The target is a bacterial antitoxin SocA-like Panacea domain-containing protein.

Target sequence: MKSIDIAYAFINMNDASLELTNLKLNKLVYYAQVEALRRNGAPLFDDAIEAWQYGPVEPLVYHTFKQYGRGVVASAPAMCEVDDATKGIIRYVSNTYGRLSAFDLVSLSHRKGSAWELVYRSDMDMPITCDAIRRSADFAGFPGFEGTLERGIQEVCASIPNALKLLEDS

Starting minibinder sequence: MKKKKKKKKKKLKRKLKKMVRELLKLKSKTEDFLENRMTKKDDDDDFEEFFKRVKDYFEDIKELAKELSK

Nothing here is measured in a lab: every structure and every outcome is a computational prediction.

Round 1 pairs Leu16Met with Lys27Tyr, and the result is a predicted loss in affinity. In the starting design, our first template, Leu16 on helix 1 rests against the target's Val156 and Ile160, while Lys27 touches target Leu149 and forms a salt bridge with Glu150. Tyrosine cannot keep that charge pair, which may contribute, but the variant has no reliable pose and neither change is tested alone.

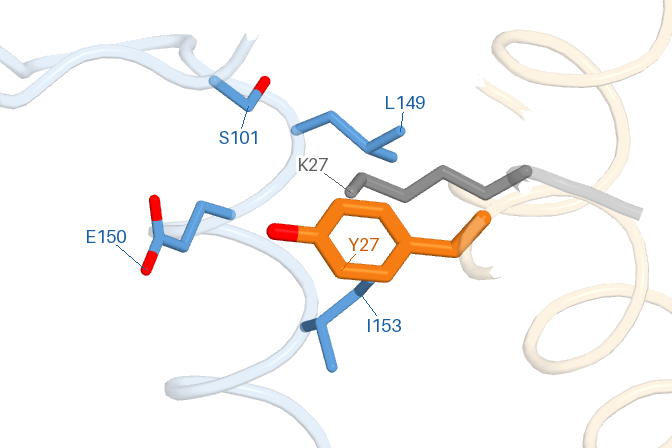
Lys27Tyr near target Leu149, Glu150 and Ile153, with the old side chain gray, the new one orange and target residues blue. Each close-up shows one of several predicted models, with close polar atoms joined by dashes; only those that persist from model to model count as bonds in the text.

Carrying Leu16Ile, Glu31Ser and Phe33Met in round 2, the binder is predicted to bind worse than the template. Glu31 on helix 1 lies against target Ala102 and Phe103 and hydrogen bonds to the latter's backbone, whereas Phe33 only grazes target Tyr54. Serine may be too short for that bond, though three changes and an uncertain pose leave the cause open.

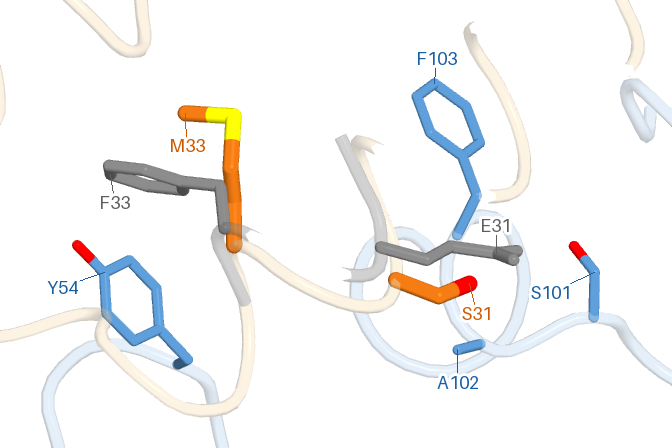
Glu31Ser and Phe33Met, laid onto the earlier pose, near target Tyr54, Ala102 and Phe103.

In round 3, the computed binding call for Asp42Leu is no change. This residue, in the loop between the binder's helices, keeps its backbone hydrogen bond to target Gln53. Leucine adds packing against target Gln53 and Tyr54 without evident benefit, so the template stays.

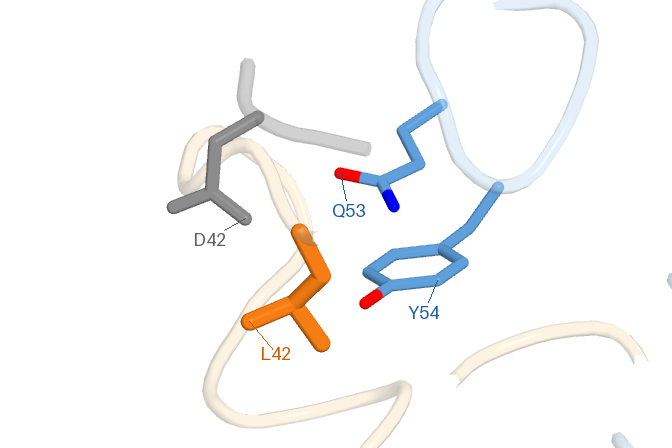
Asp42Leu beside target Gln53 and Tyr54.

With Lys17Gln, Leu24Phe and Lys41Ser in round 4, the binder is expected to bind much as before. On helix 1, Gln17 gives up the contact with target Leu166, while Phe24 settles against target Ile153, which leucine only brushed. In the loop, Ser41 loses the salt bridge to target Asp125. These effects may cancel or may each be small, and none of the changes is kept.

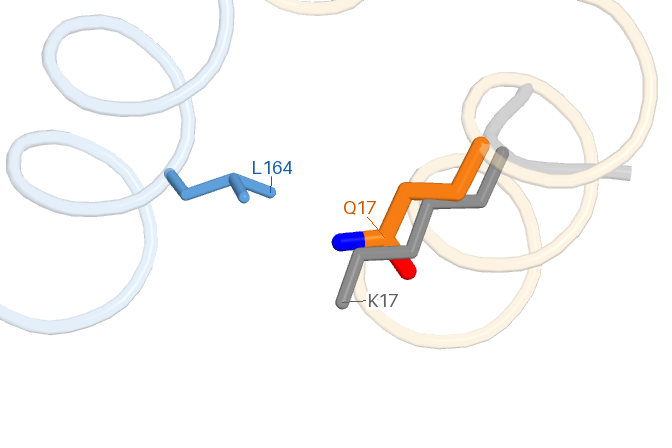
Lys17Gln near target Leu164, with the old binder laid onto the new pose.

Applied in round 5, Met38Phe is predicted to be beneficial for binding. Near the end of helix 1, methionine sits among the target's Asn22, Leu23, Asn26 and Tyr62. Phenylalanine keeps these neighbors, reaches target Val57 and gains a backbone hydrogen bond to Tyr62. The broad, rigid ring probably fills this pocket more fully than a flexible chain does. Phe38 joins the template.

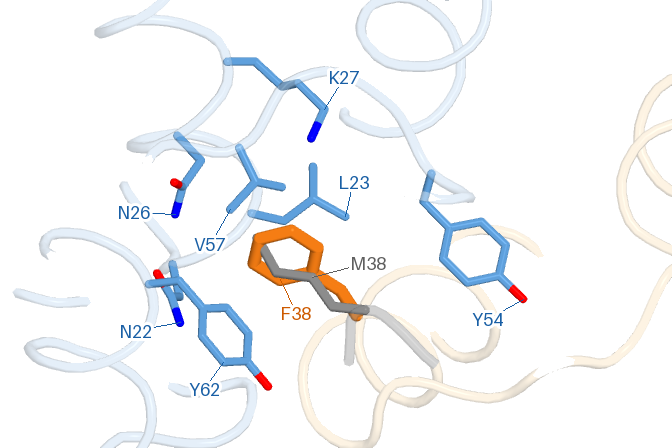
Met38Phe among target Asn22, Leu23, Asn26, Val57 and Tyr62.

According to the structural model, round 6's Lys17Arg, Phe38Tyr and Phe51Pro greatly decrease binding. Lys17 has no stable partner in this template, but Phe38 occupies its pocket and Phe51, on helix 2, meets target Phe103, Val106 and Ser107. The variant cannot be placed with confidence. Proline removes a ring and tends to break helices, and tyrosine brings a hydroxyl to a packed site, so either could be responsible.

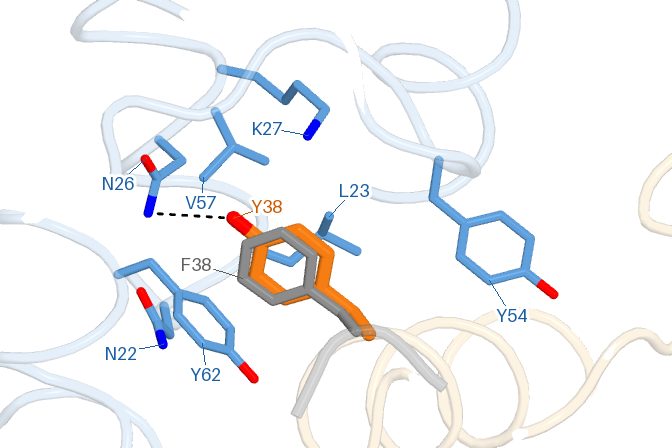
Phe38Tyr among target Asn22, Leu23, Asn26, Val57 and Tyr62.

Round 7 combines Lys17Gln, Arg37Gln and Phe51Thr, for a predicted loss in affinity. In the template, Arg37 on helix 1 leans on target Tyr54, and Phe51 covers target Phe103 and Val106. Small, polar threonine would probably cover that hydrophobic patch poorly, but there is no dependable pose to show it, and the changes are not separated.

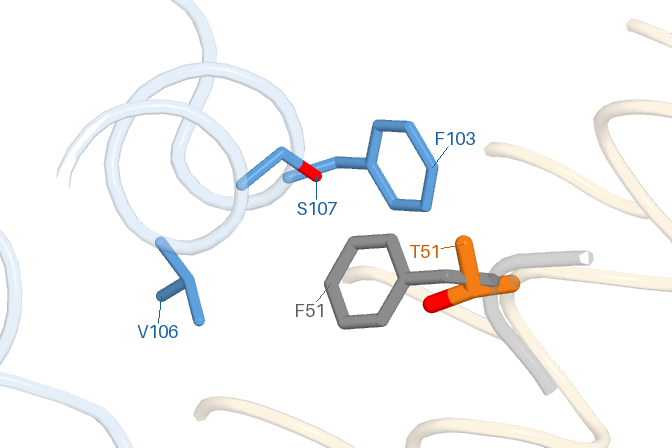
Phe51Thr facing target Phe103, Val106 and Ser107.

Carrying Leu34Met in round 8, the binder is predicted to bind better than the template. Leucine, on helix 1, contacts target Tyr54 and Val106; methionine contacts target Ala102, Phe103 and Val106. Its longer, unbranched chain seems to reach further across the hydrophobic patch. The improvement comes even though binder Asp32 loses its salt bridge to target Arg70, and Met34 is carried forward.

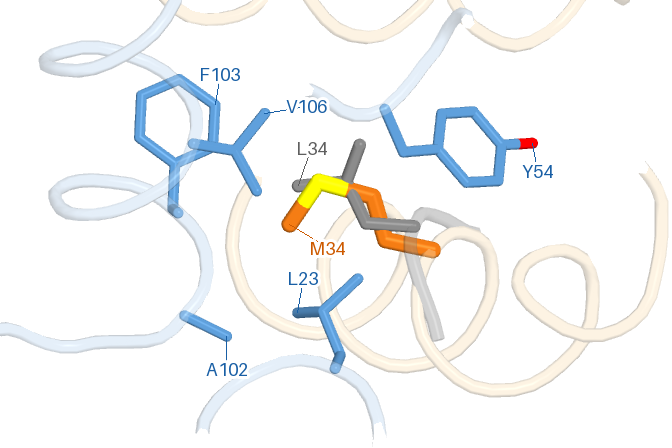
Leu34Met near target Tyr54, Ala102, Phe103 and Val106.

In round 9, the computed binding call for Phe51Ile is a loss. Isoleucine still touches target Phe103 but no longer reaches Val106 or Ser107, and binder Lys41 also loses its salt bridge to target Asp125. This isolated change suggests that being hydrophobic is not enough at position 51: the size and shape of the ring matter too. Phe51 stays.

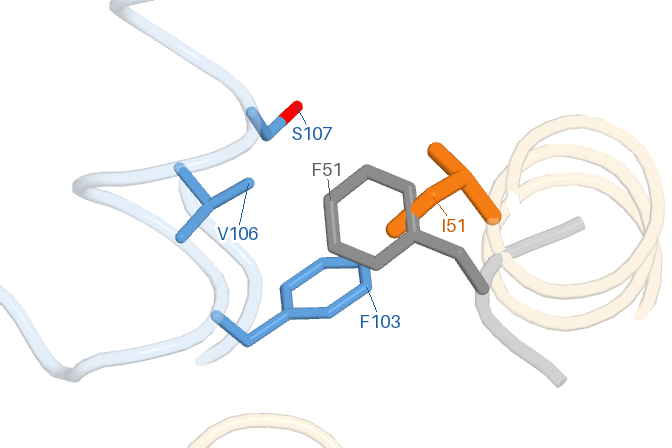
Phe51Ile facing target Phe103, Val106 and Ser107.

With Lys13Gln, Lys27Arg and Phe33His in round 10, the binder is expected to bind more avidly. All three lie on helix 1. Gln13 rests on target Ile160 and Pro161, which lysine only skimmed. Arg27 preserves the salt bridge to target Glu150 and the contact with Leu149, and also reaches Phe103. His33, like its predecessor, hardly meets target Tyr54. The contacts point toward positions 13 and 27, but credit cannot be divided, and all three changes enter the template.

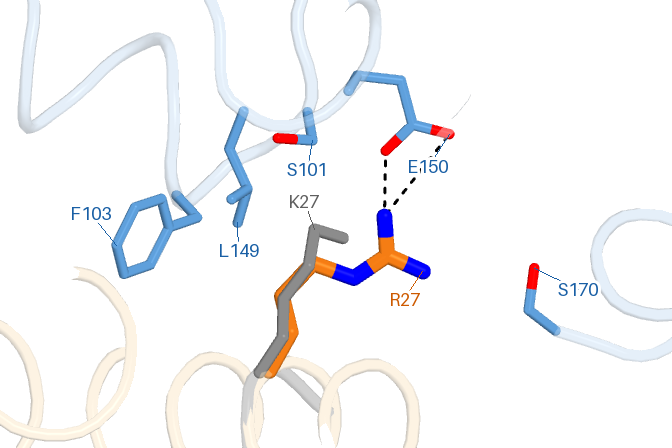
Lys27Arg near target Phe103, Leu149 and Glu150.

Applied together in round 11, Glu31Ala, Met34Leu and Phe58Tyr are predicted to be highly detrimental to binding. Ala31 loses glutamate's hold on target Ala102 and Phe103, including the hydrogen bond. Leu34 still contacts the target but undoes the change favored in round 8. On helix 2, Tyr58 keeps target Leu149 and Gly152 and loses Ile153. The missing hydrogen bond is a plausible cause, though any of the three could contribute.

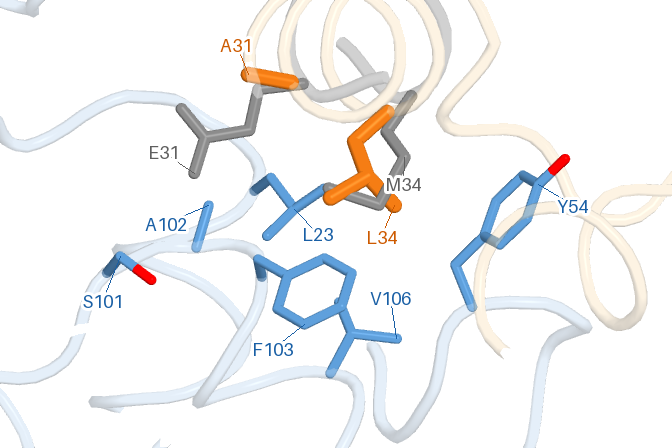
Met34Leu and Glu31Ala near target Tyr54, Ala102, Phe103 and Val106.

According to the structural model, Phe38Tyr alone, in round 12, decreases binding. Phenylalanine nestles among target Asn22, Leu23, Asn26, Val57 and Tyr62, whereas tyrosine makes no lasting contact with the target. The two differ only by a hydroxyl, so the pocket probably lacks either the room or a hydrogen-bonding partner for it. The template keeps Phe38.

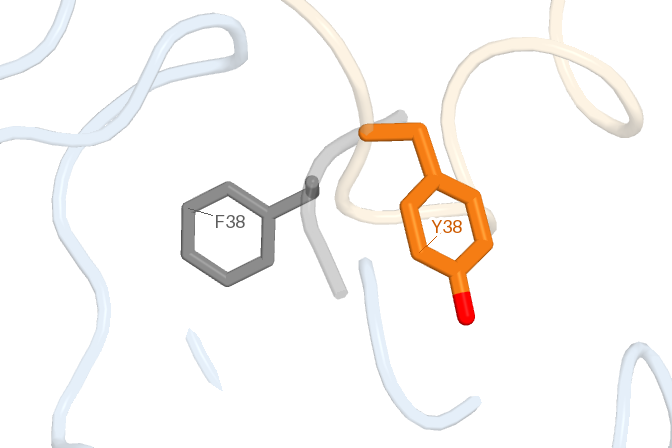
Phe38Tyr, with the old binder laid onto the new pose and no target residue close enough to draw.

Round 13 joins Phe47Met with Phe58Tyr, for a predicted gain in affinity. On helix 2, Met47 retains target Tyr54 and His110 and trades Val106 for Gln53. Tyr58 again holds target Leu149 and Gly152 without Ile153, and binder Asp32 gains a backbone hydrogen bond to target Arg70. These modest shifts do not clearly explain the gain. Both changes are kept, and Tyr58's presence here suggests that it was not the main problem in round 11.

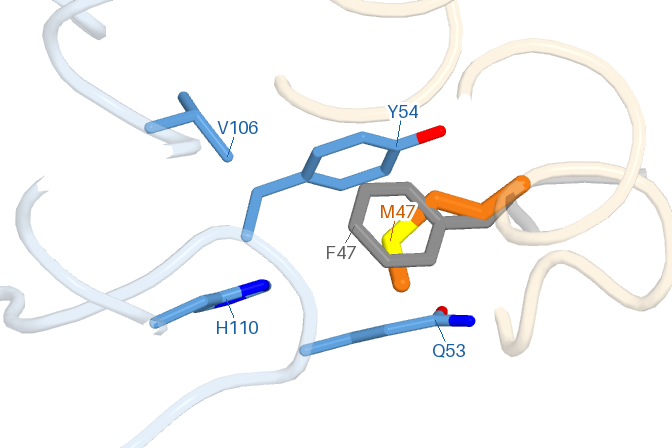
Phe47Met near target Gln53, Tyr54, Val106 and His110.

Carrying Val20Phe in round 14, the binder is predicted to bind far worse than the template. Valine, on helix 1, touches target Leu166; phenylalanine instead meets target Ile153, Val156 and Cys157. Its binder neighbors, however, lose their grip: Gln13 on target Pro161, Leu16 on target Val156, and Lys17 on the backbone of target Asn162. The bulky ring may wedge this end of the helix away, so more contacts at one residue need not mean a better interface.

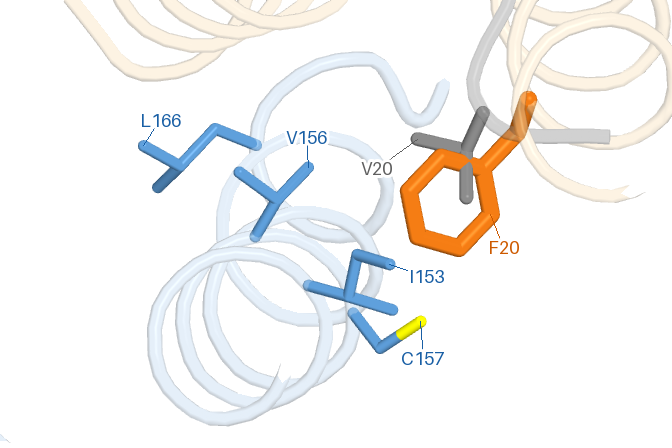
Val20Phe near target Ile153, Val156, Cys157 and Leu166.

In round 15, the computed binding call for Lys6Arg is no change. Neither side chain has a consistent target partner this early in helix 1, and both are positively charged, which likely explains the indifference. The template is unchanged.

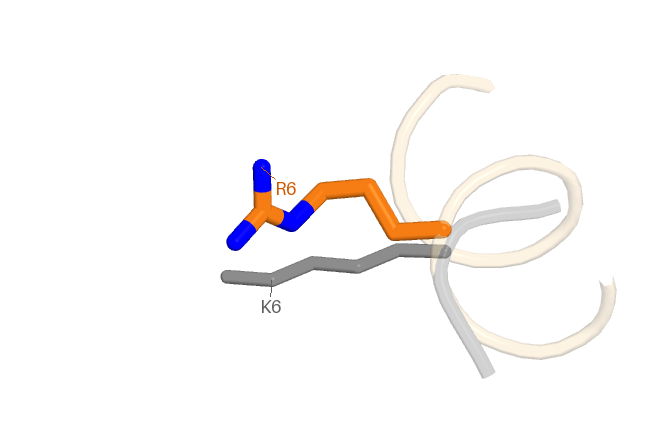
Lys6Arg, with no target residue close enough to draw.

With Glu31His in round 16, the binder is expected to bind far less avidly. Histidine only brushes target Ala102, losing both the packing against Phe103 and the hydrogen bond to its backbone. Distant contacts made by binder Gln13, Lys17 and Val20 also disappear. A carboxylate is well suited to accepting a bond from a backbone amide, and glutamate may thereby anchor helix 1. That reading also fits the setbacks in the variants containing Ser31 and Ala31.

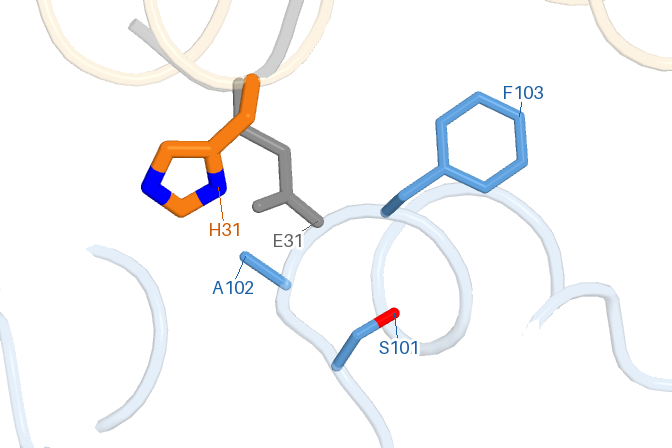
Glu31His beside target Ser101, Ala102 and Phe103.

The best design is the template from round 13, predicted to bind far better than the start and with a confidently modelled interface. It carries Lys13Gln, Lys27Arg, Phe33His, Leu34Met, Met38Phe, Phe47Met and Phe58Tyr.

Final sequence: MKKKKKKKKKKLQRKLKKMVRELLKLRSKTEDHMENRFTKKDDDDDMEEFFKRVKDYYEDIKELAKELSK

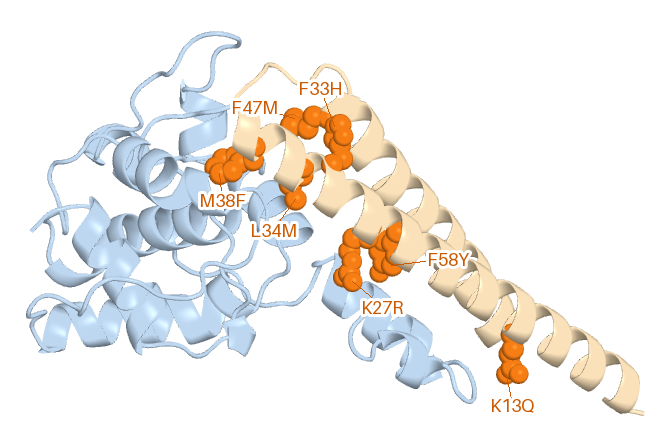
The whole final complex, with the target pale blue, the binder pale orange and side chains that differ from the start as orange spheres.

Against this target, the predictions most clearly favor four binder residues, each supported by an isolated change. Phe38 fills the pocket around target Leu23, Val57 and Tyr62. Glu31 bonds to the backbone of target Phe103, while flexible Met34 and aromatic Phe51 cover the hydrophobic patch of target Ala102, Phe103 and Val106. Favored only within groups are Gln13 against target Ile160 and Pro161, positively charged Arg27 opposite target Glu150, Met47 beside target Tyr54 and His110, and Tyr58 on target Leu149.

The predictions disfavor tyrosine at binder position 38, a bulky ring at 20, smaller side chains at 51 and every tested replacement of Glu31. They show little to gain from the changes tried in the loop or at position 6.